The target is a MarR family transcriptional regulator from Flavobacteriales. The site considered here is mostly helical, with a few loop residues, and mixes charged, polar and hydrophobic side chains.

Target sequence: MLNRDVVVQVMKGGNVFAEHIGNTLHPFGLSLQQFNVLRILRGRNGVAASLESITEDMIHRVSNTSRIVDKLLEKAFVKRAVCLENRRKVNIFITQKGLRLLKKIDKIINQTEETLTASLSKKEMDQLLQLLNKLKTK

The binder is a 113-residue nanobody that starts as: QVQLQESGGGLVQAGGSLRLSCAASGNIFSSLRMGWYRQAPGKEREFVAAISSTGKTNYADSVKGRFTISRDNAKNTVYLQMNSLKPEDTAVYYCASTGYEYWGQGTQVTVSS

This is the structural model for those sequences.
Amino acid sequence: MLNRDVVVQVMKGGNVFAEHIGNTLHPFGLSLQQFNVLRILRGRNGVAASLESITEDMIHRVSNTSRIVDKLLEKAFVKRAVCLENRRKVNIFITQKGLRLLKKIDKIINQTEETLTASLSKKEMDQLLQLLNKLKTK
Amino acid sequence: QVQLQESGGGLVQAGGSLRLSCAASGNIFSSLRMGWYRQAPGKEREFVAAISSTGKTNYADSVKGRFTISRDNAKNTVYLQMNSLKPEDTAVYYCASTGYEYWGQGTQVTVSS
Repeated sequence: MLNRDVVVQVMKGGNVFAEHIGNTLHPFGLSLQQFNVLRILRGRNGVAASLESITEDMIHRVSNTSRIVDKLLEKAFVKRAVCLENRRKVNIFITQKGLRLLKKIDKIINQTEETLTASLSKKEMDQLLQLLNKLKTK
Repeated sequence: QVQLQESGGGLVQAGGSLRLSCAASGNIFSSLRMGWYRQAPGKEREFVAAISSTGKTNYADSVKGRFTISRDNAKNTVYLQMNSLKPEDTAVYYCASTGYEYWGQGTQVTVSS
């Protein structure tokens, strides 16, 4: 049944990608979710992020972004500051240690992503992105 | 790869209005959470407004009730309607996708008294 085949194959493809990215990250001591948080924070280009905004930007929506951030705090890859104007707001920043880690990882992750998509032409990748976006917007 | 281009900035008198636009390239725009940020001279860049892929909005307290963020997924565009402008709103305004590390180059808004 074509509808079911599409749904199952997209789910399996996502699992394959997550597994390979996770294996690439393992020697660096990072989970996929920890890596995603670090990339989000680097992408803020110096602007602090709240836990809610980090959760909204995650590839995999998780119920415990606070625990992920706590692990990164323990490793000194991120730091936490309280907003002086609103003490109930917590601002999360990536540290220089976190940025240096991402710099090491970027090359290797890029190679993994290239390998995972190597069977597709650029035109096919563009088409796939269009189709996936169409599915996600309902 | 997404590229973002802001437009609509300029000089306006206090109390006036401007509408900023941010055109996005690429085919994943409708899935992106989009935002506006601003940076005044000598100050850190600060959050202004954000809109999720499903249309949920968030605003900084300083602009709430005066600014409205919206999106048109068919045109790959996000907007910031700025009303009741104050000299304190003078800044370079940046469009960004917060989950994918994409930023525009910025557009200048100057509010004269």

Every structure here is computed, and every binding outcome is inferred from those structures rather than measured. Numbering runs sequentially along each chain, not by an antibody scheme. Each mutant is made from and compared with the current lead, initially the starting design.

## Mutant 1: position 98

Owing to T to S at position 98, in CDR3, the complex is predicted to weaken. Serine keeps threonine's hydroxyl but lacks its methyl group. Neither design docks reliably, so contacts cannot explain the difference, and the starting design is kept.

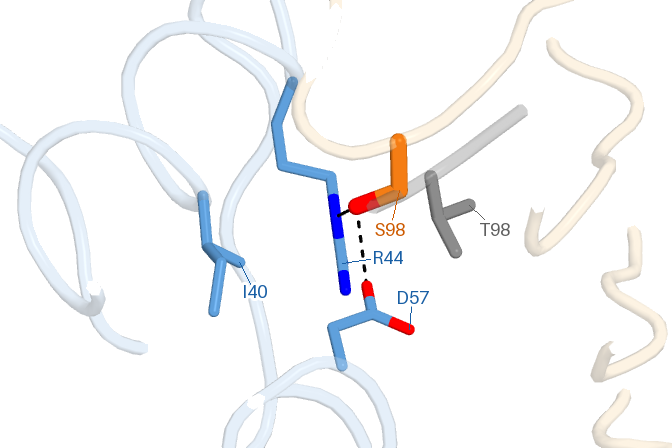
T to S at position 98, with the old side chain in gray, the new one in orange and target I40, R44 and D57 in blue. Dashes in these pictures mark polar contacts in a single prediction; the text follows the consensus of the predictions, so the two can differ.

## Mutant 2: position 30

The computed binding call for S to N at position 30, in CDR1, is a gain. A defined pose emerges, in which binder N30 rests against target N133, hydrogen bonds with it through the backbone of each residue, and also bonds to target T137. The longer amide may reach partners that serine cannot. This mutant becomes the current lead.

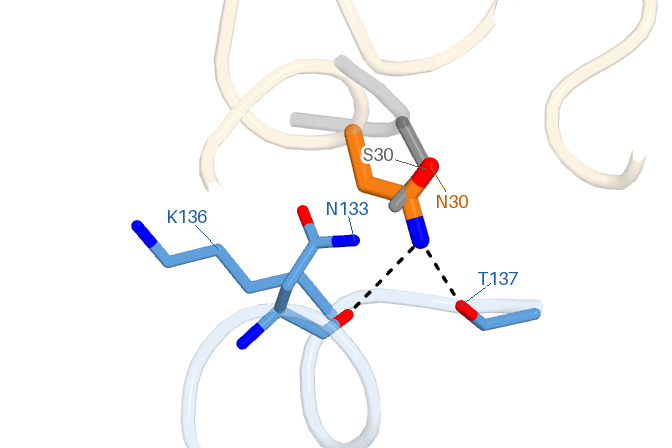
S to N at position 30, with target N133, K136 and T137.

## Mutant 3: position 98

With T to Y at position 98, predicted engagement with the target fades sharply. Binder T98 lies against target R44, bonds to it through its own backbone and hydrogen bonds to target D57. With tyrosine no reliable pose remains, perhaps because the ring is too large for this space.

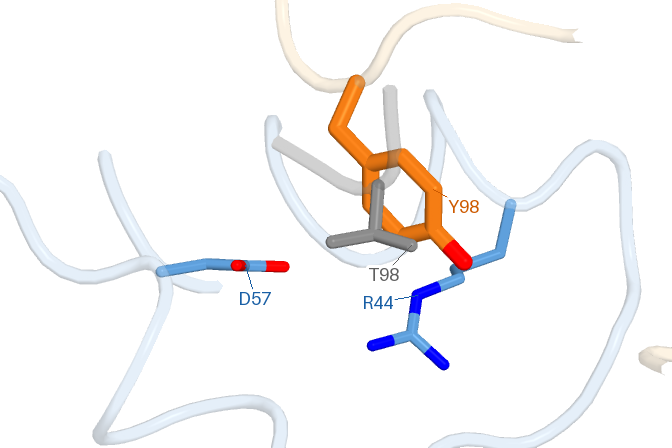
T to Y at position 98, with target R44 and D57.

## Mutant 4: position 30

According to the model, N to I at position 30 likely diminishes binding greatly. Isoleucine's side chain cannot hydrogen bond, which plausibly undoes the polar network at target N133 and T137. The nanobody's placement becomes uncertain.

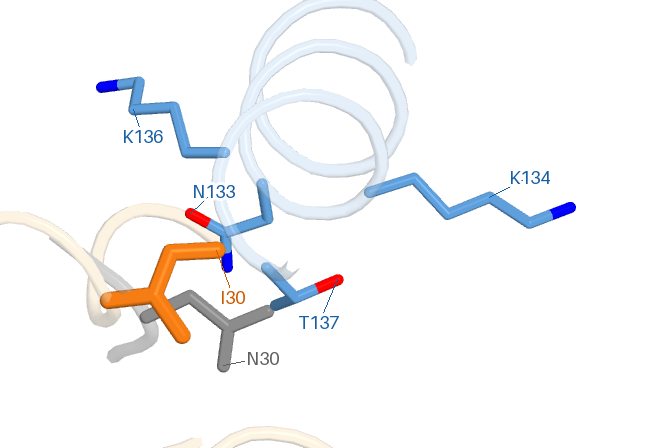
N to I at position 30, with target N133, K134, K136 and T137.

## Mutant 5: position 98

With T to S at position 98, now alongside binder N30, affinity is estimated to be far lower than that of the current lead. Serine could in principle preserve threonine's bonds to target R44 and D57, yet the defined pose is lost. Threonine's methyl group may help position the loop in this background.

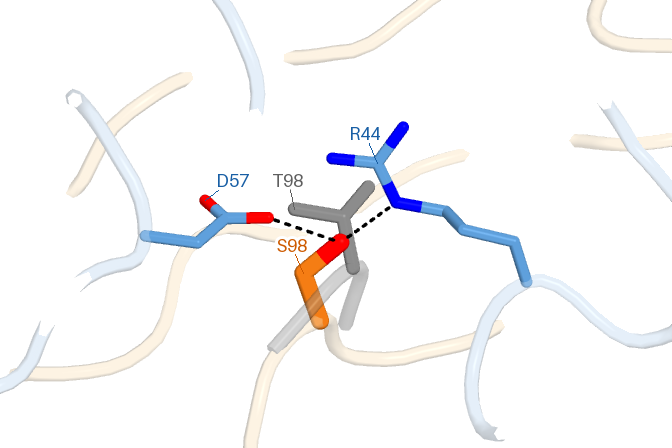
T to S at position 98, with target R44 and D57.

## Mutant 6: position 30

Owing to N to K at position 30, the modelled complex weakens severely. The bonds to target N133 and T137 give way to an unresolved pose. Lysine may be too long to replace the amide, and its charge may be unwelcome near target K136.

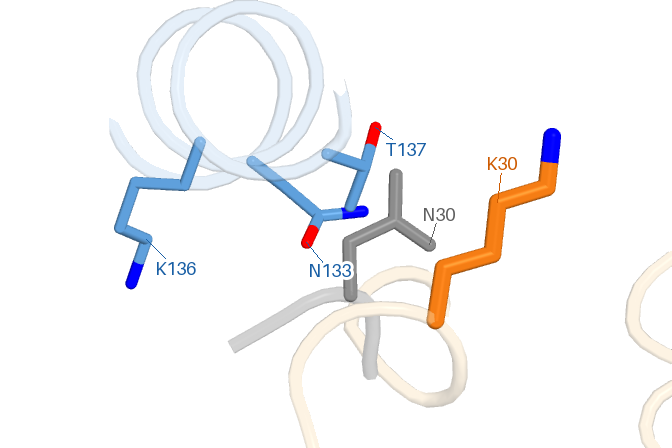
N to K at position 30, with target N133, K136 and T137.

## Mutant 7: positions 30 and 33

For N to D at position 30 together with R to S at position 33, the predicted binding call is a large loss. Aspartate lacks the amide donor that asparagine offers near target N133 and T137. Serine cannot reproduce binder R33's salt bridge to target D57 and may not reach target S53. No dependable pose survives, and the effects of the two mutations cannot be separated.

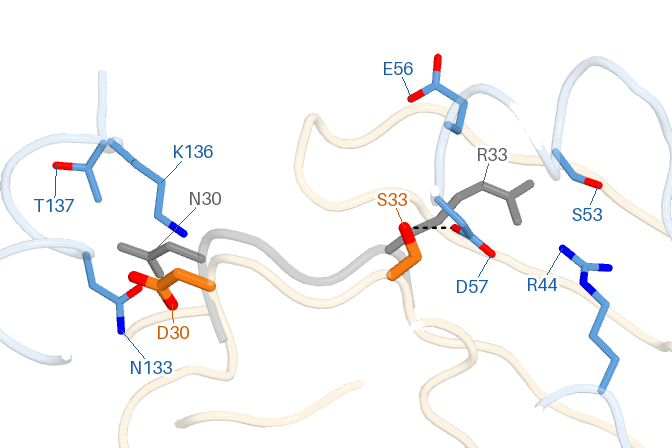
R to S at position 33 and N to D at position 30, with target R44, S53, D57, N133 and T137.

## Mutant 8: position 30

With N to H at position 30, engagement is expected to fade markedly. Histidine can donate and accept hydrogen bonds, but the mutant has no settled placement. The contacts with target N133 and T137 therefore seem to depend on asparagine's shape as well as its polarity.

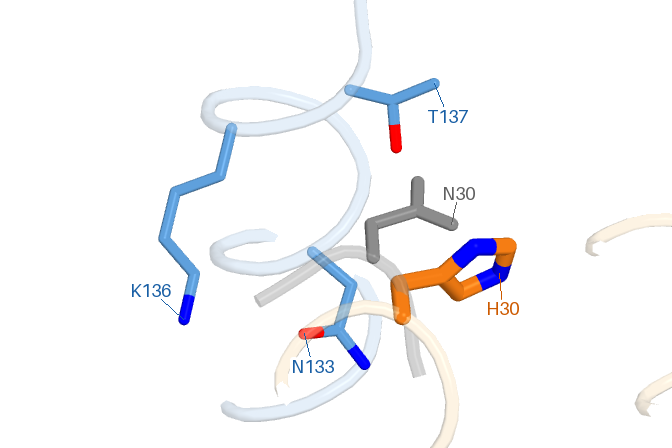
N to H at position 30, with target N133, K136 and T137.

## Mutant 9: positions 98 and 99

In the model, T to S at position 98 combined with G to L at position 99 likely enhances binding. Binder G99 only grazes target I40 and D57, whereas leucine settles against the hydrophobic target residues I40 and I59. Binder S98 gives up threonine's hydrogen bonds and lies against target G43 and R44. Elsewhere, binder Y37 gains contact and a hydrogen bond with target R44, binder N58 bonds to target E52, and binder N27 loses its bond to the backbone of target D126.

This design differs from mutant 5 only by the leucine, which points to hydrophobic contact at position 99 as the source of the gain. Both mutations are carried forward in the current lead.

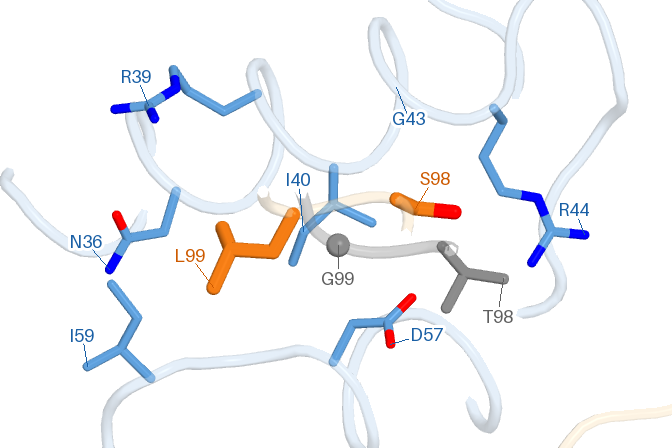
T to S at position 98 and G to L at position 99, with target I40, G43, R44, D57 and I59.

## Mutant 10: positions 27 and 99

With N to D at position 27 and L to R at position 99, estimated affinity falls far below that of the current lead. Binder N27, in CDR1, touches target L129 and Q130, and binder L99 covers target I40 and I59, but the mutant cannot be placed reliably. Arginine probably suits the isoleucines poorly, and aspartate may repel target D126, although neither mutation is tested alone.

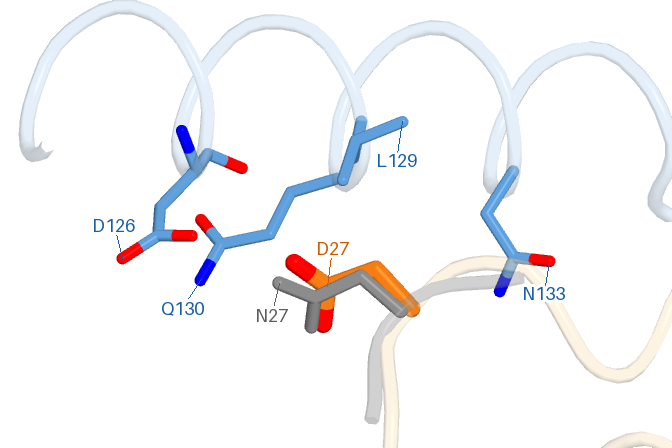
N to D at position 27, with the mutant laid onto the earlier design's pose beside target D126, L129, Q130 and N133.

## Mutant 11: position 99

Owing to L to W at position 99, the complex is predicted to weaken greatly. Tryptophan keeps leucine's contacts with target I40 and I59, extends to target N36, R39 and D57, and bonds to the D57 backbone. However, binder Y37 loses its hydrogen bond to target R44. The bulky ring may shift the surrounding interface, though the contacts do not fully explain so large a loss.

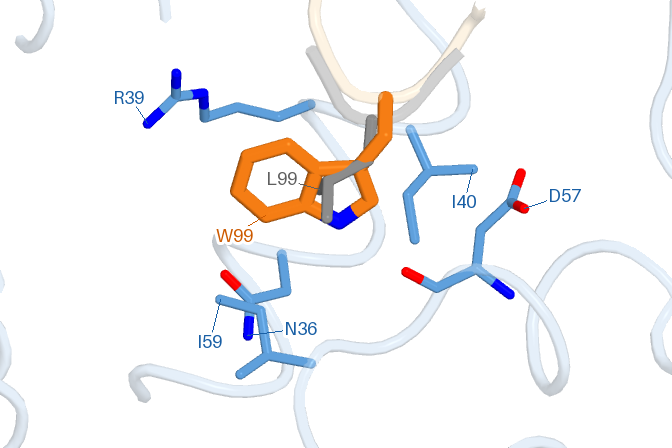
L to W at position 99, with target N36, R39, I40, D57 and I59.

## Mutant 12: position 33

The computed binding call for R to L at position 33, in CDR1, is a large loss. Binder R33 leans on target E56 and forms a salt bridge with target D57, while leucine leaves the pose undetermined. Pairing with this acidic patch apparently outweighs any repulsion from nearby target R44.

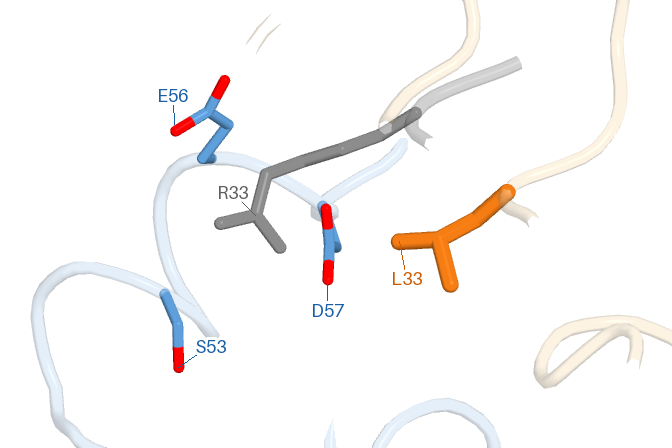
R to L at position 33, with target S53, E56 and D57.

## Mutant 13: position 27

With N to R at position 27, modelled engagement likely fades. Arginine keeps the contact with target L129, drops that with Q130, and adds a salt bridge to target D126 and a backbone hydrogen bond to target N133. Meanwhile binder K56 loses its salt bridge to target E52, so the local gains may come at a cost elsewhere.

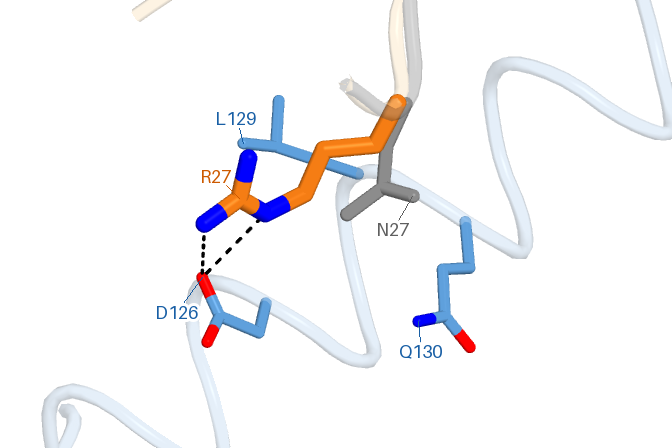
N to R at position 27, with target D126, L129 and Q130.

## Mutant 14: position 29

By the model's account, F to L at position 29 likely diminishes binding. Binder F29 bonds to target N133 through its backbone, whereas leucine makes no lasting contact. Binder N30 also loses its hydrogen bonds to target N133, and binder N58 its bond to target E52, although binder R33 gains a salt bridge to target E56. The phenyl ring may support the shape of CDR1.

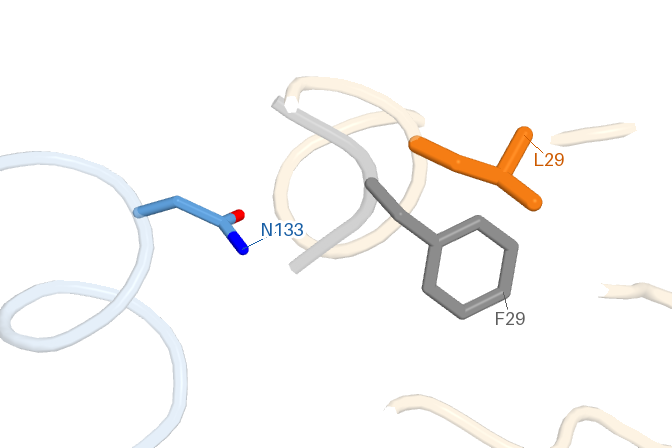
F to L at position 29, with target N133.

## Mutant 15: position 30

With N to I at position 30, now alongside binder S98 and L99, affinity is estimated to be lower than that of the current lead. Isoleucine still touches target N133 but loses the contact with target K136 and the hydrogen bonds to N133 and T137. Binder N27 gains bonds to target D126 and N133. Unlike in mutant 4, a pose persists, perhaps because the altered CDR3 anchors it.

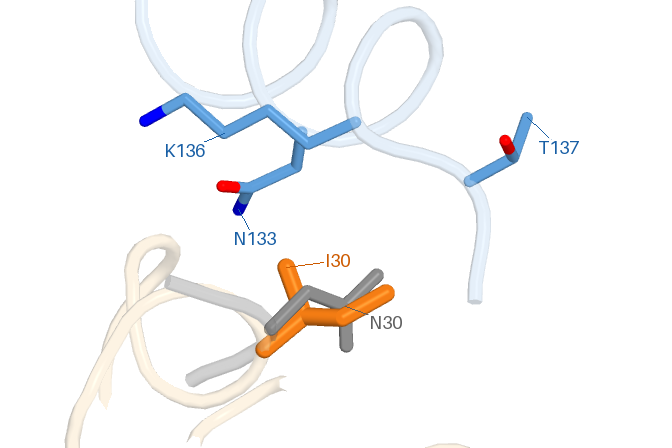
N to I at position 30, with target N133, K136 and T137.

## Mutant 16: position 31

Owing to S to N at position 31, the complex is predicted to strengthen. Serine only brushes target N133 and K136, while asparagine sits against K136, probably because of its greater reach. This mutant becomes the current lead.

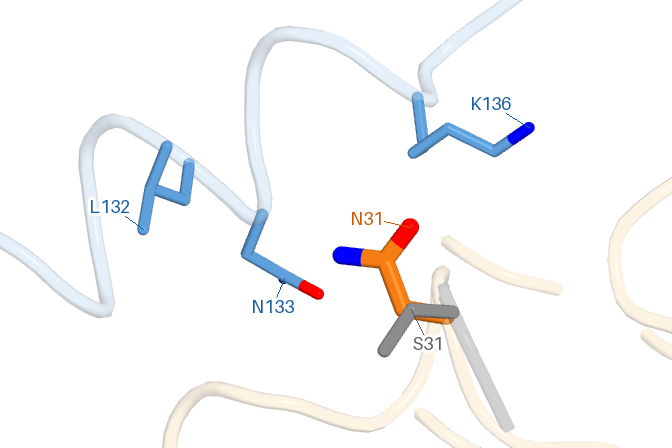
S to N at position 31, with target L132, N133 and K136.

## Mutant 17: position 33

The predicted binding call for R to Y at position 33 is a large loss. Arginine lies along target E56 and D57 and pairs with the charge of D57, whereas tyrosine yields no trustworthy pose. As with leucine, the missing positive charge is the probable cause.

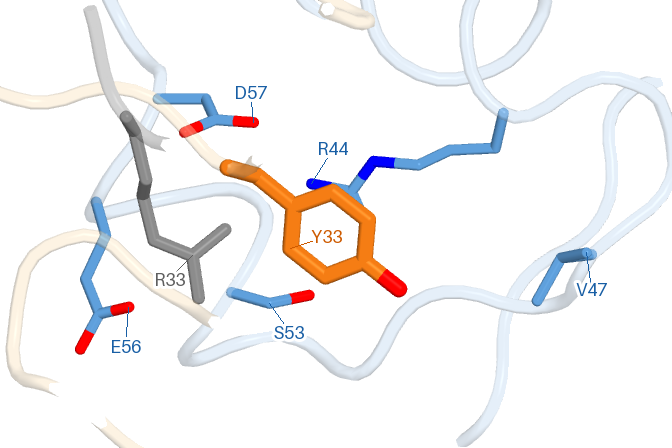
R to Y at position 33, with target R44, V47, S53, E56 and D57.

## Mutant 18: position 98

With S to R at position 98, computed engagement fades steeply. Arginine trades serine's fit against target G43 and R44 for a salt bridge to target D57, bringing its own charge close to R44. Binder R33 is no longer close to target R44, but binder Y37 and N58 lose their hydrogen bonds to target R44 and E52, respectively. Crowding and repulsion plausibly outweigh the new ion pair.

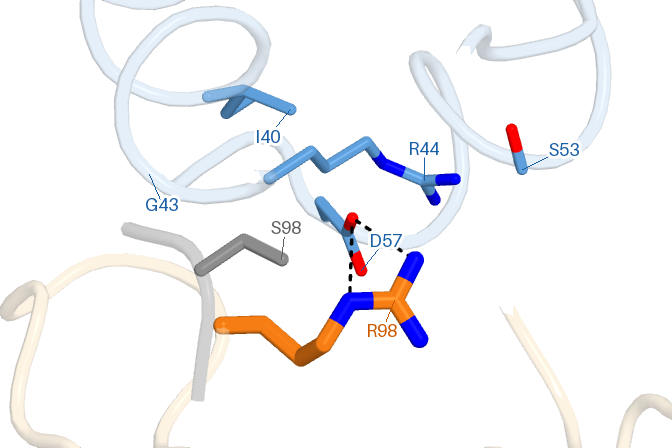
S to R at position 98, with target I40, G43, R44, S53 and D57.

## The final design

Mutant 16 is the best design overall, with a confidently modelled interface and far better predicted binding than the start. It carries S to N at positions 30 and 31, T to S at position 98 and G to L at position 99.

Final sequence: QVQLQESGGGLVQAGGSLRLSCAASGNIFNNLRMGWYRQAPGKEREFVAAISSTGKTNYADSVKGRFTISRDNAKNTVYLQMNSLKPEDTAVYYCASSLYEYWGQGTQVTVSS

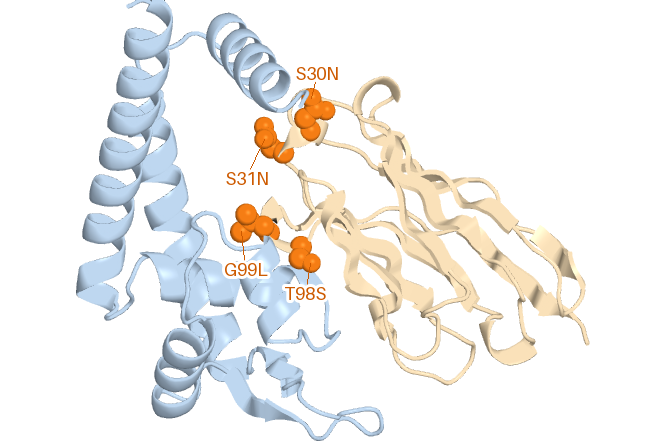
The whole final complex, with the target in pale blue, the binder in pale orange and side chains that differ from the start as orange spheres.

## What the target wants from a binder

Along the target helix bearing L129, N133 and K136, the predictions favor compact amides in CDR1. Binder N30 hydrogen bonds to target N133, binder N31 meets target K136, and binder N27 and I28 cover target L129. Binder F29 appears to hold this loop in shape.

At the acidic patch of target E52, E56 and D57, they favor positive and polar partners. Binder R33 pairs with target D57, while in CDR2, binder K56 pairs with target E52 and E56 and binder N58 bonds to E52. In CDR3, they favor leucine at position 99 against target I40 and I59, next to a small hydroxyl residue at position 98. Threonine is preferred there beside glycine, and serine appears in an improved design only beside leucine.

Other unmutated positions complete the modelled interface. Binder E101 forms salt bridges with target R39 and R42, and the binder's framework residues Y37, R45 and W103 meet the target stretch from G43 to V47.

The predictions argue against replacing the binder's N30 or removing the charge of R33, and against tyrosine or arginine at position 98, tryptophan at 99, arginine at 27 and leucine at 29. They also disfavor mutants that gain a salt bridge or wider local contact while losing polar bonds elsewhere in the interface.